# Side-chain changes in a minibinder against microsomal glutathione S-transferase 3

A phenylalanine sat amid the nonpolar side chains of a helical site on the target, microsomal glutathione S-transferase 3 from Helotiales. Structures and effects on binding all came from computational prediction, and none was measured.

Target: MATLDPTYGYVLLAAASTFVMNAIHTVNTGKYRKAAKIPYPAAYAPDSRTDEAAVRFNCAQRAHAHFIENQVTALGSLMLAGLRFPLTAAVFGLGWSVSRYFYMTG

Starting binder, 89 residues: HEEFRKIVEIILDIVKKSGEDGISILVDFAASMTKALESGSDPEEVLLEFMKEMRNNPDKIILLILFYNFLKSLYDAIERIERRRKALQ

Structure prediction before any mutation:
Amino acid sequence: MATLDPTYGYVLLAAASTFVMNAIHTVNTGKYRKAAKIPYPAAYAPDSRTDEAAVRFNCAQRAHAHFIENQVTALGSLMLAGLRFPLTAAVFGLGWSVSRYFYMTG
Amino acid sequence: HEEFRKIVEIILDIVKKSGEDGISILVDFAASMTKALESGSDPEEVLLEFMKEMRNNPDKIILLILFYNFLKSLYDAIERIERRRKALQ
């Protein structure tokens, strides 16, 4: 069995940060769900709701979905590029996670 | 957009010190992406052009895709912060 370069641990840390960021998005969307009073299991507020709270919840849910879509590419490229360029990929992947946090809170 | 350029320079310096191959293409790619993002041009076209250039280097293509996603995300985050700061003036 091939062994991983010890520096690949940095790639794994960067990957872990993306999972933490996904959890943070879940909490953020849950906050807006509560404010809009949208019960589980609905993914989005009904079309009949046009009030600001429902609109903000729908926007938070779409932002989380967009994060997940980008996470697929970011995580995949991180893990594969890290096989050849572990330190560089880890820097870019962690940078991506940090930038996503600031985007979400900005 | 001065903060975006400063952060990119720091990142490239860190990558350069890693000793890993490919810094030349990463520097060129970062410059082209910065120009596109700051001018409002389509950054996906920059990625496609560089992918064509590196067509025989799939490992570098994957690295460029990762870097593209980082740079785009970084730019969007900085733009959002700057819009918030401007709104408070």

That phenylalanine, target F92, met helices 1, 2 and 4 of the binder. Helix 4 ran along the site, from target R84 and F85 to Y103 and G106. Below, residues belong to the binder unless assigned to the target.

## F67M+L74K+R84H

In helix 4, F67 touched target F92, L74 touched target S99, and R84 grazed target T105 and G106. Following these changes, predicted binding was weaker than for the starting design. M67 and K74 kept their partners and H84 hydrogen-bonded to the target's G106 backbone, but K60 lost target F85 and F70 lost target W96. The cause remained unclear.

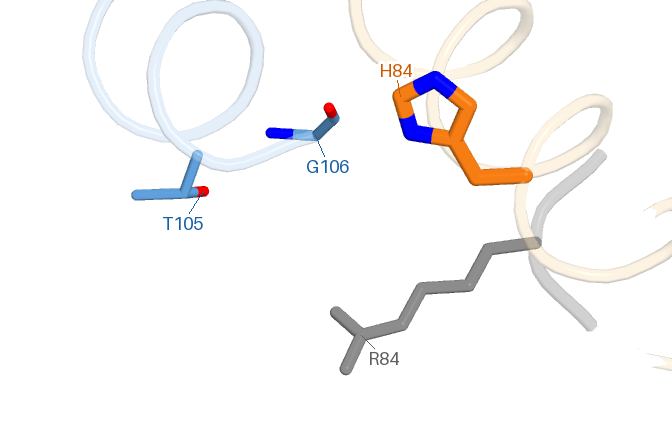
R84H beside target T105 and G106, with the old side chain gray, the new one orange and target residues blue. The close-ups each come from a single predicted structure, whose polar contacts are dashed; the discussion ignores those that don't recur across predictions.

## I11L+A77N+R84Q

I11 in helix 1 touched target V91 and F92, A77 lay against target F102 and Y103, and R84 skimmed the target's end. The complex was predicted to form far less readily, with no reliable placement. Polar asparagine may have fitted poorly against the aromatic rings.

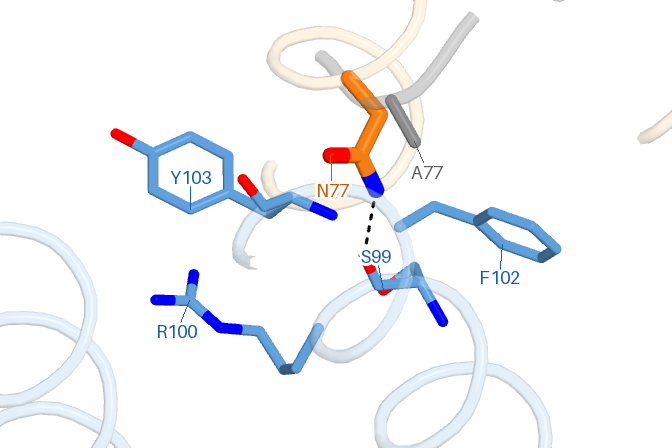
A77N near target R100, F102 and Y103.

## D21N+L63V+F67Y

Loop residue D21 grazed target F85, L63 nestled among target A81, F85, T88 and F92, and F67 met target F92. Predicted binding was sharply diminished, and the docking was uncertain. Valine may have underfilled the leucine's niche.

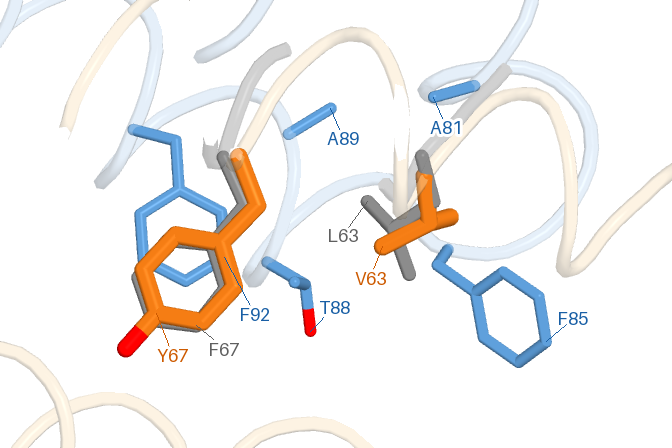
L63V+F67Y near target F85, T88 and F92.

## M54E+R80K

M54 in helix 3 had no lasting target contact, while R80 hydrogen-bonded to the backbone of target Y103 and G106. Predicted engagement intensified, making this the best design so far. K80 kept the bond to Y103, and R84 took over the one to G106. V15 gained target V91 and I23 gained target F85. Shorter lysine perhaps let the helix settle, though E54 could also have contributed.

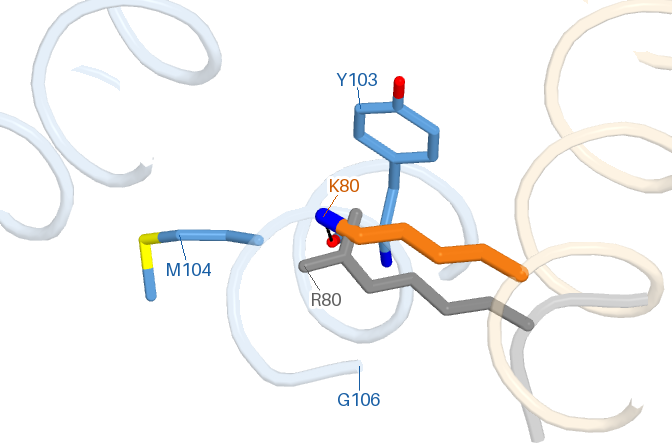
R80K beside target Y103, M104 and G106.

## E20Y+L63I+L66F

Loop residue E20 hydrogen-bonded to target T88 and the backbone of L87 and T88. L63 occupied its niche, and L66 touched target S77, L78, A89 and F92. When modeled, the complex was severely destabilized relative to the best design so far and had no dependable arrangement. Losing the carboxylate and reshaping the leucines were both plausible causes.

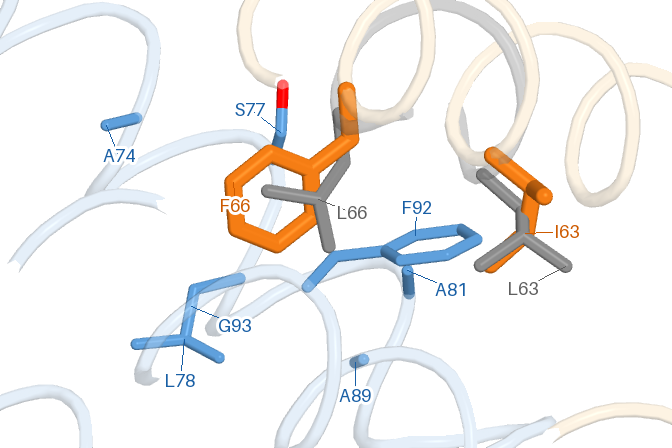
L66F+L63I near target L78, A81, A89 and F92.

## E20W+L63W+L66Y

The same loop glutamate and two leucines flanking target F92 all became aromatic. This mutant was dropped, with far weaker predicted binding. No convincing complex emerged, possibly because the rings crowded a close-fitting surface.

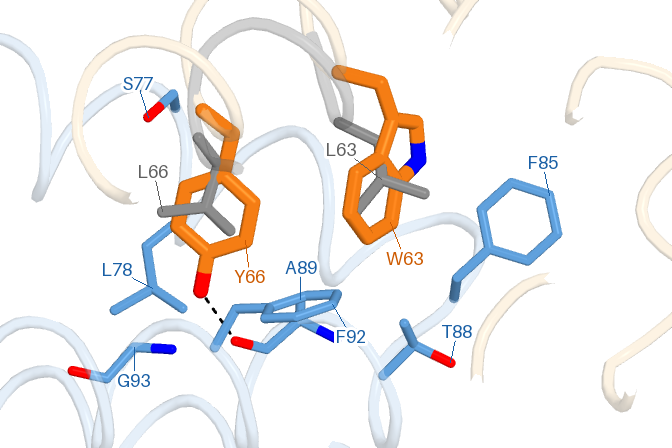
L66Y+L63W near target L78, F85 and F92.

## L26Y+F67L+I81T

L26 in helix 2 and F67 both touched target F92, while I81 grazed target F102 and G106. After these changes, the target was predicted to be bound less well. L67 kept its contact and T81 stayed peripheral, but Y26 only brushed F92 and I23 lost target F85. Looser nonpolar packing was a likely reason.

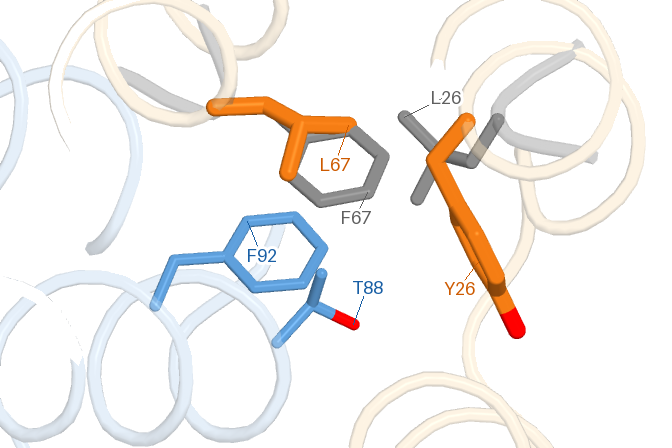
L26Y+F67L beside target T88 and F92.

## F67M+N69H+D76E

F67 touched target F92, N69 skimmed target N70, T73 and W96, and D76 lay against target Y103. The complex was predicted to form more readily, and all three changes were carried forward. M67 retained F92, H69 rested on T73, and E76 formed a salt bridge with target R100, to which S73 now hydrogen-bonded. Glutamate's extra reach may have outweighed the loss of D21's salt bridge to target R84 and F70's contact with W96, though no change was tested alone.

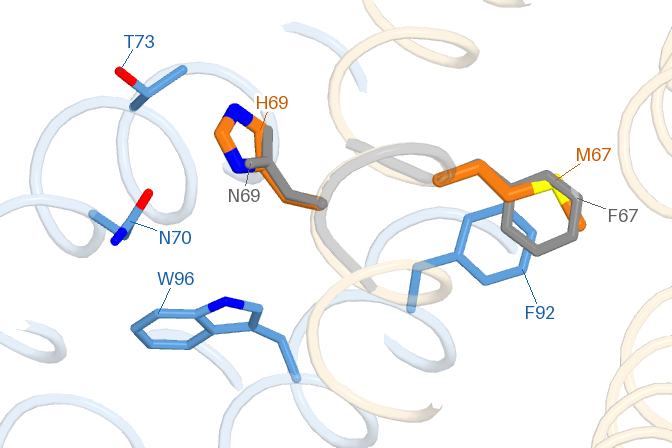
N69H+F67M near target T73, F92 and W96.

## M67W+S73Y+K80F

M67 touched target F92, S73 hydrogen-bonded to target S99 and R100, and K80 bonded to the target's Y103 backbone. Modeled binding was greatly diminished, leaving the binder's position unresolved. The rings probably crowded the interface, and phenylalanine could not replace lysine's hydrogen bond.

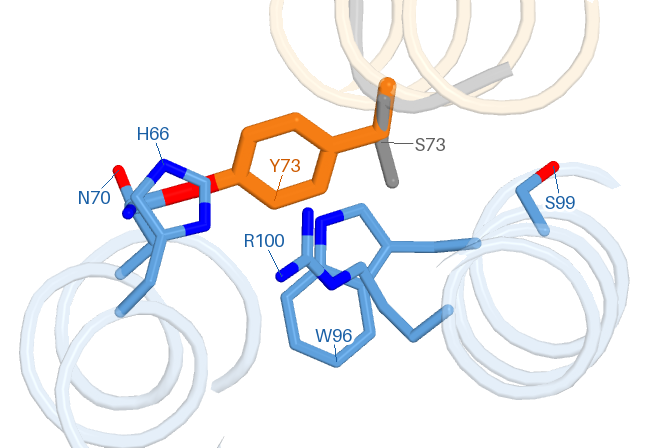
S73Y near target W96, S99 and R100.

## H1S+S18L+A30N

H1 and A30 made no persistent target contact, and S18 in helix 1 touched target L87. Engagement was predicted to strengthen, and this became the best design so far. L18 lay against L87 and I65 gained target S77, although I11 lost target V91. Leucine plausibly suited its nonpolar partner better, but S1 and N30, still without steady contacts, might have acted indirectly.

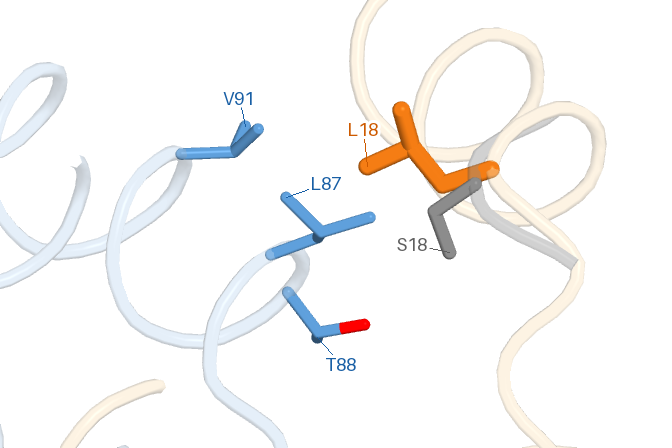
S18L beside target L87, T88 and V91.

## F70Y+E76D

F70 lay over target F92 and G95, and E76 paired with target R100. In the model, the complex was heavily destabilized and could not be placed with assurance. Aspartate had been tolerated in earlier designs, casting some suspicion on tyrosine's hydroxyl in nonpolar surroundings.

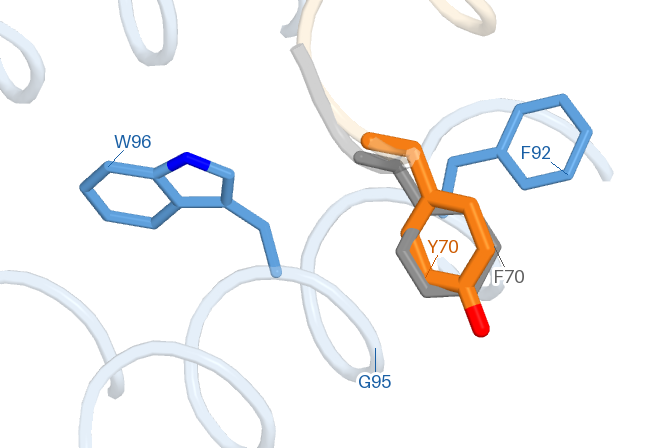
F70Y near target F92, G95 and W96.

## E20Q+L63A+H69Q

E20 bonded to target L87 and T88, L63 filled its niche beside target F92, and H69 touched target T73. This mutant was discarded, its predicted binding much weaker. Q69 kept T73, but Q20 had no stable contact and A63 retained only target F85. Lost hydrogen bonds and an underfilled niche probably both mattered.

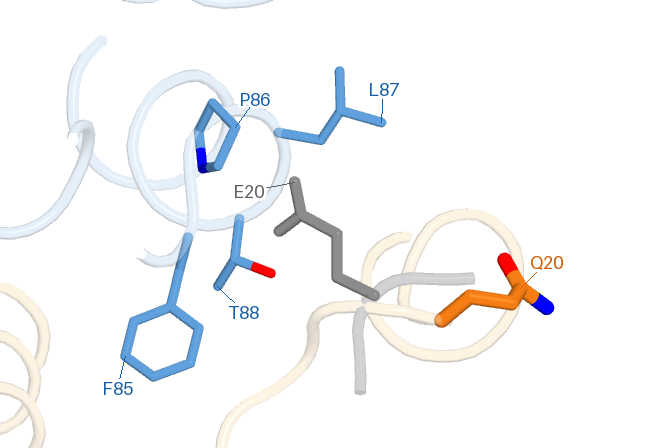
E20Q beside target F85, P86, L87 and T88.

## E76D+K80Y

E76 paired with target R100, and K80 bonded to the target's Y103 backbone. Following these changes, predicted binding was far poorer. Both interactions vanished, as did S73's bond to R100. Y80 touched only target G106, and I81 gained target F102. Aspartate seemed too short, and tyrosine a poor substitute for lysine's amine.

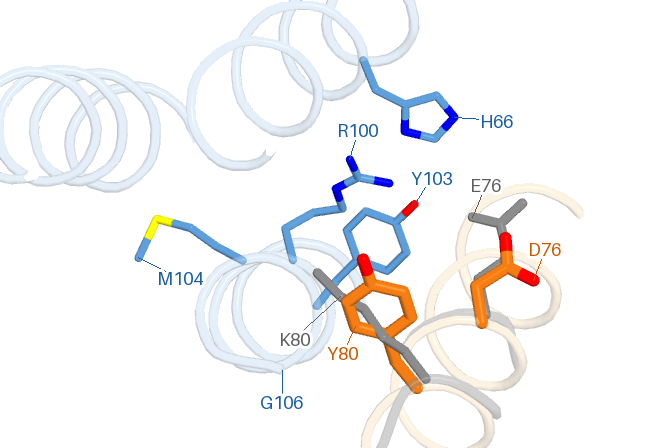
K80Y+E76D near target R100, Y103 and G106.

## I62M+M67F+S73V

I62 touched target S77, L80 and A81, M67 met target F92, and S73 bonded to target S99 and R100. The complex was expected to form much less readily, and no trustworthy geometry emerged. F67 had been accommodated before, pointing toward the lost serine hydroxyl or the altered shape at position 62.

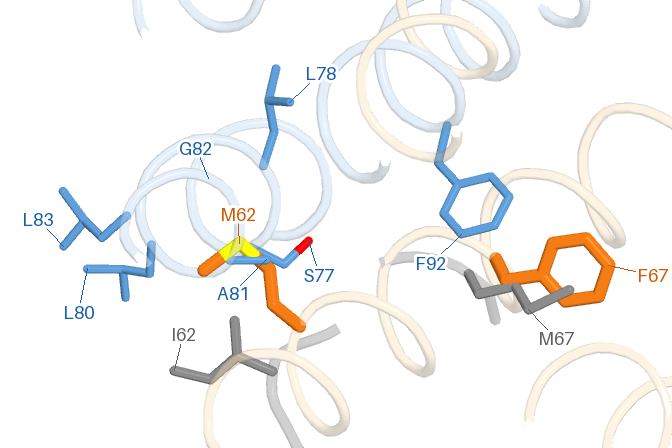
I62M+M67F near target S77, L80, A81 and F92, with the mutant overlaid on the earlier pose.

## E20N+F70D

E20 bonded to target L87 and T88, while F70 covered target F92 and G95. Computed binding fell steeply, without a credible docking. Asparagine was shorter and uncharged, and aspartate likely put a charge against a nonpolar surface.

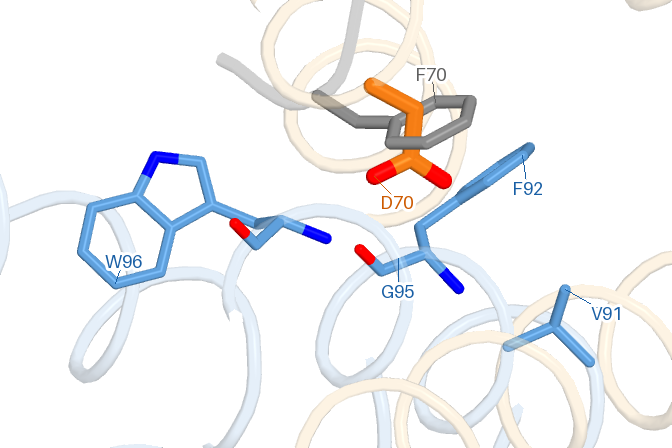
F70D near target F92, G95 and W96, with the mutant overlaid on the earlier pose.

## L26I+S73D

L26 touched target F92, and S73 bonded to target S99 and R100. Predicted engagement faded drastically, and the placement was unreliable. Despite the nearby arginine, aspartate may have been too large or hard to bury, and isoleucine's branching could also have interfered.

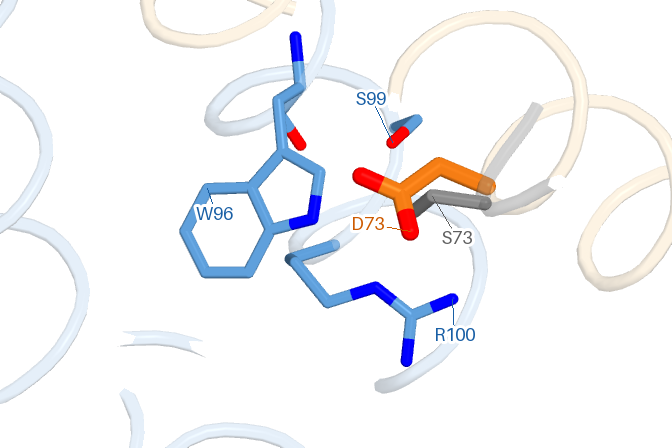
S73D near target W96, S99 and R100, with the mutant overlaid on the earlier pose.

## E20R+D21W+L74S

E20 bonded to target L87 and T88, D21 brushed target R84 and F85, and L74 touched target S99. When modeled, the complex was strongly destabilized. R20 and W21 found no lasting partners, and S74 only grazed S99. Helix 1 lost contacts with target T88, V91 and F92, while K17 paired with target D5. The binder had apparently slipped, perhaps for want of E20's hydrogen bonds.

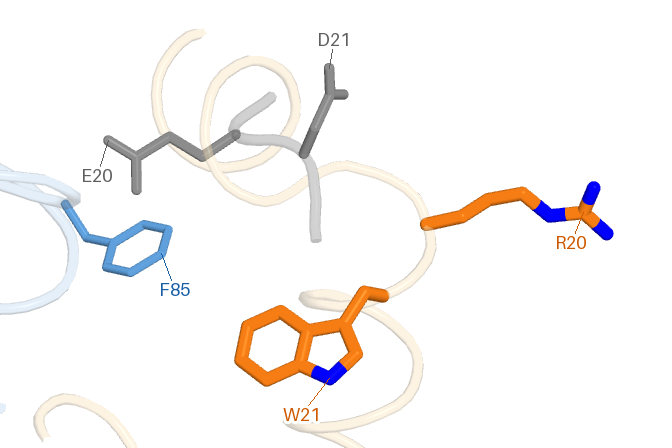
E20R+D21W near target F85, with the old binder overlaid on the new pose.

## I23L+I81T

Loop residue I23 touched target F85, and I81 skimmed target F102 and G106. The mutant was set aside, with far weaker predicted binding and no well-defined complex. These modest contacts did not explain so large a loss.

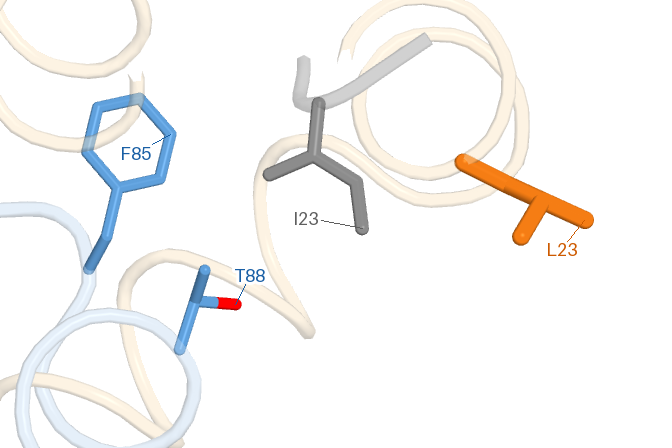
I23L near target F85 and T88, with the mutant overlaid on the earlier pose.

## E20I+D21Q+L26W

E20 bonded to target L87 and T88, D21 grazed target R84 and F85, and L26 touched target F92. After these changes, the target was predicted to be bound far less well. I20 touched L87 and T88 without hydrogen bonds, though Q21's backbone bonded to T88. W26 retained F92, but V15 lost target T88, V91 and F92. The weakened loop attachment or tryptophan's bulk may have displaced helix 1.

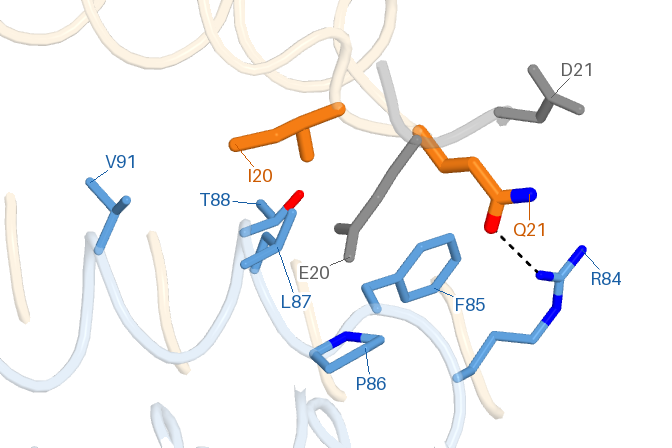
E20I+D21Q near target F85, L87 and T88.

## The final design and the target's preferences

The best design overall carried H1S+S18L+A30N+M54E+F67M+N69H+D76E+R80K. Its interface was modeled with confidence, and its predicted binding far exceeded that of the start.

Final binder: SEEFRKIVEIILDIVKKLGEDGISILVDFNASMTKALESGSDPEEVLLEFMKEERNNPDKIILLILMYHFLKSLYEAIEKIERRRKALQ

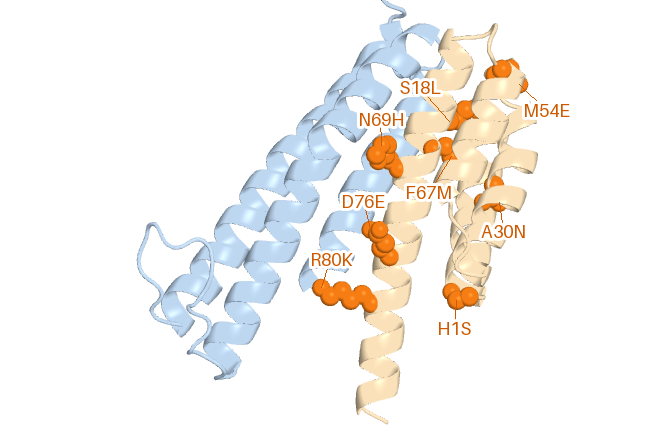
The final complex, target pale blue and binder pale orange, with changed side chains as orange spheres.

Every mutant combined changes, so preferences at single positions remained inferences. The predictions favored close-fitting nonpolar side chains around target F92: I11, V15, L26, L63, L66, M67 and F70. L18, I23 and I62 extended that surface to target L87, F85 and A81.

They also favored polar groups of suitable reach: E20 at target L87 and T88, D59 at target R84, small S73 and longer E76 at target R100, and K80 and R84 at the target's terminal backbone. Every mutant replacing E20, L63, L66, F70 or S73 was predicted to bind far worse. The predictions thus argued against removing the loop carboxylate, resizing the central leucines, adding polarity at position 70, or placing rings at positions 73 and 80.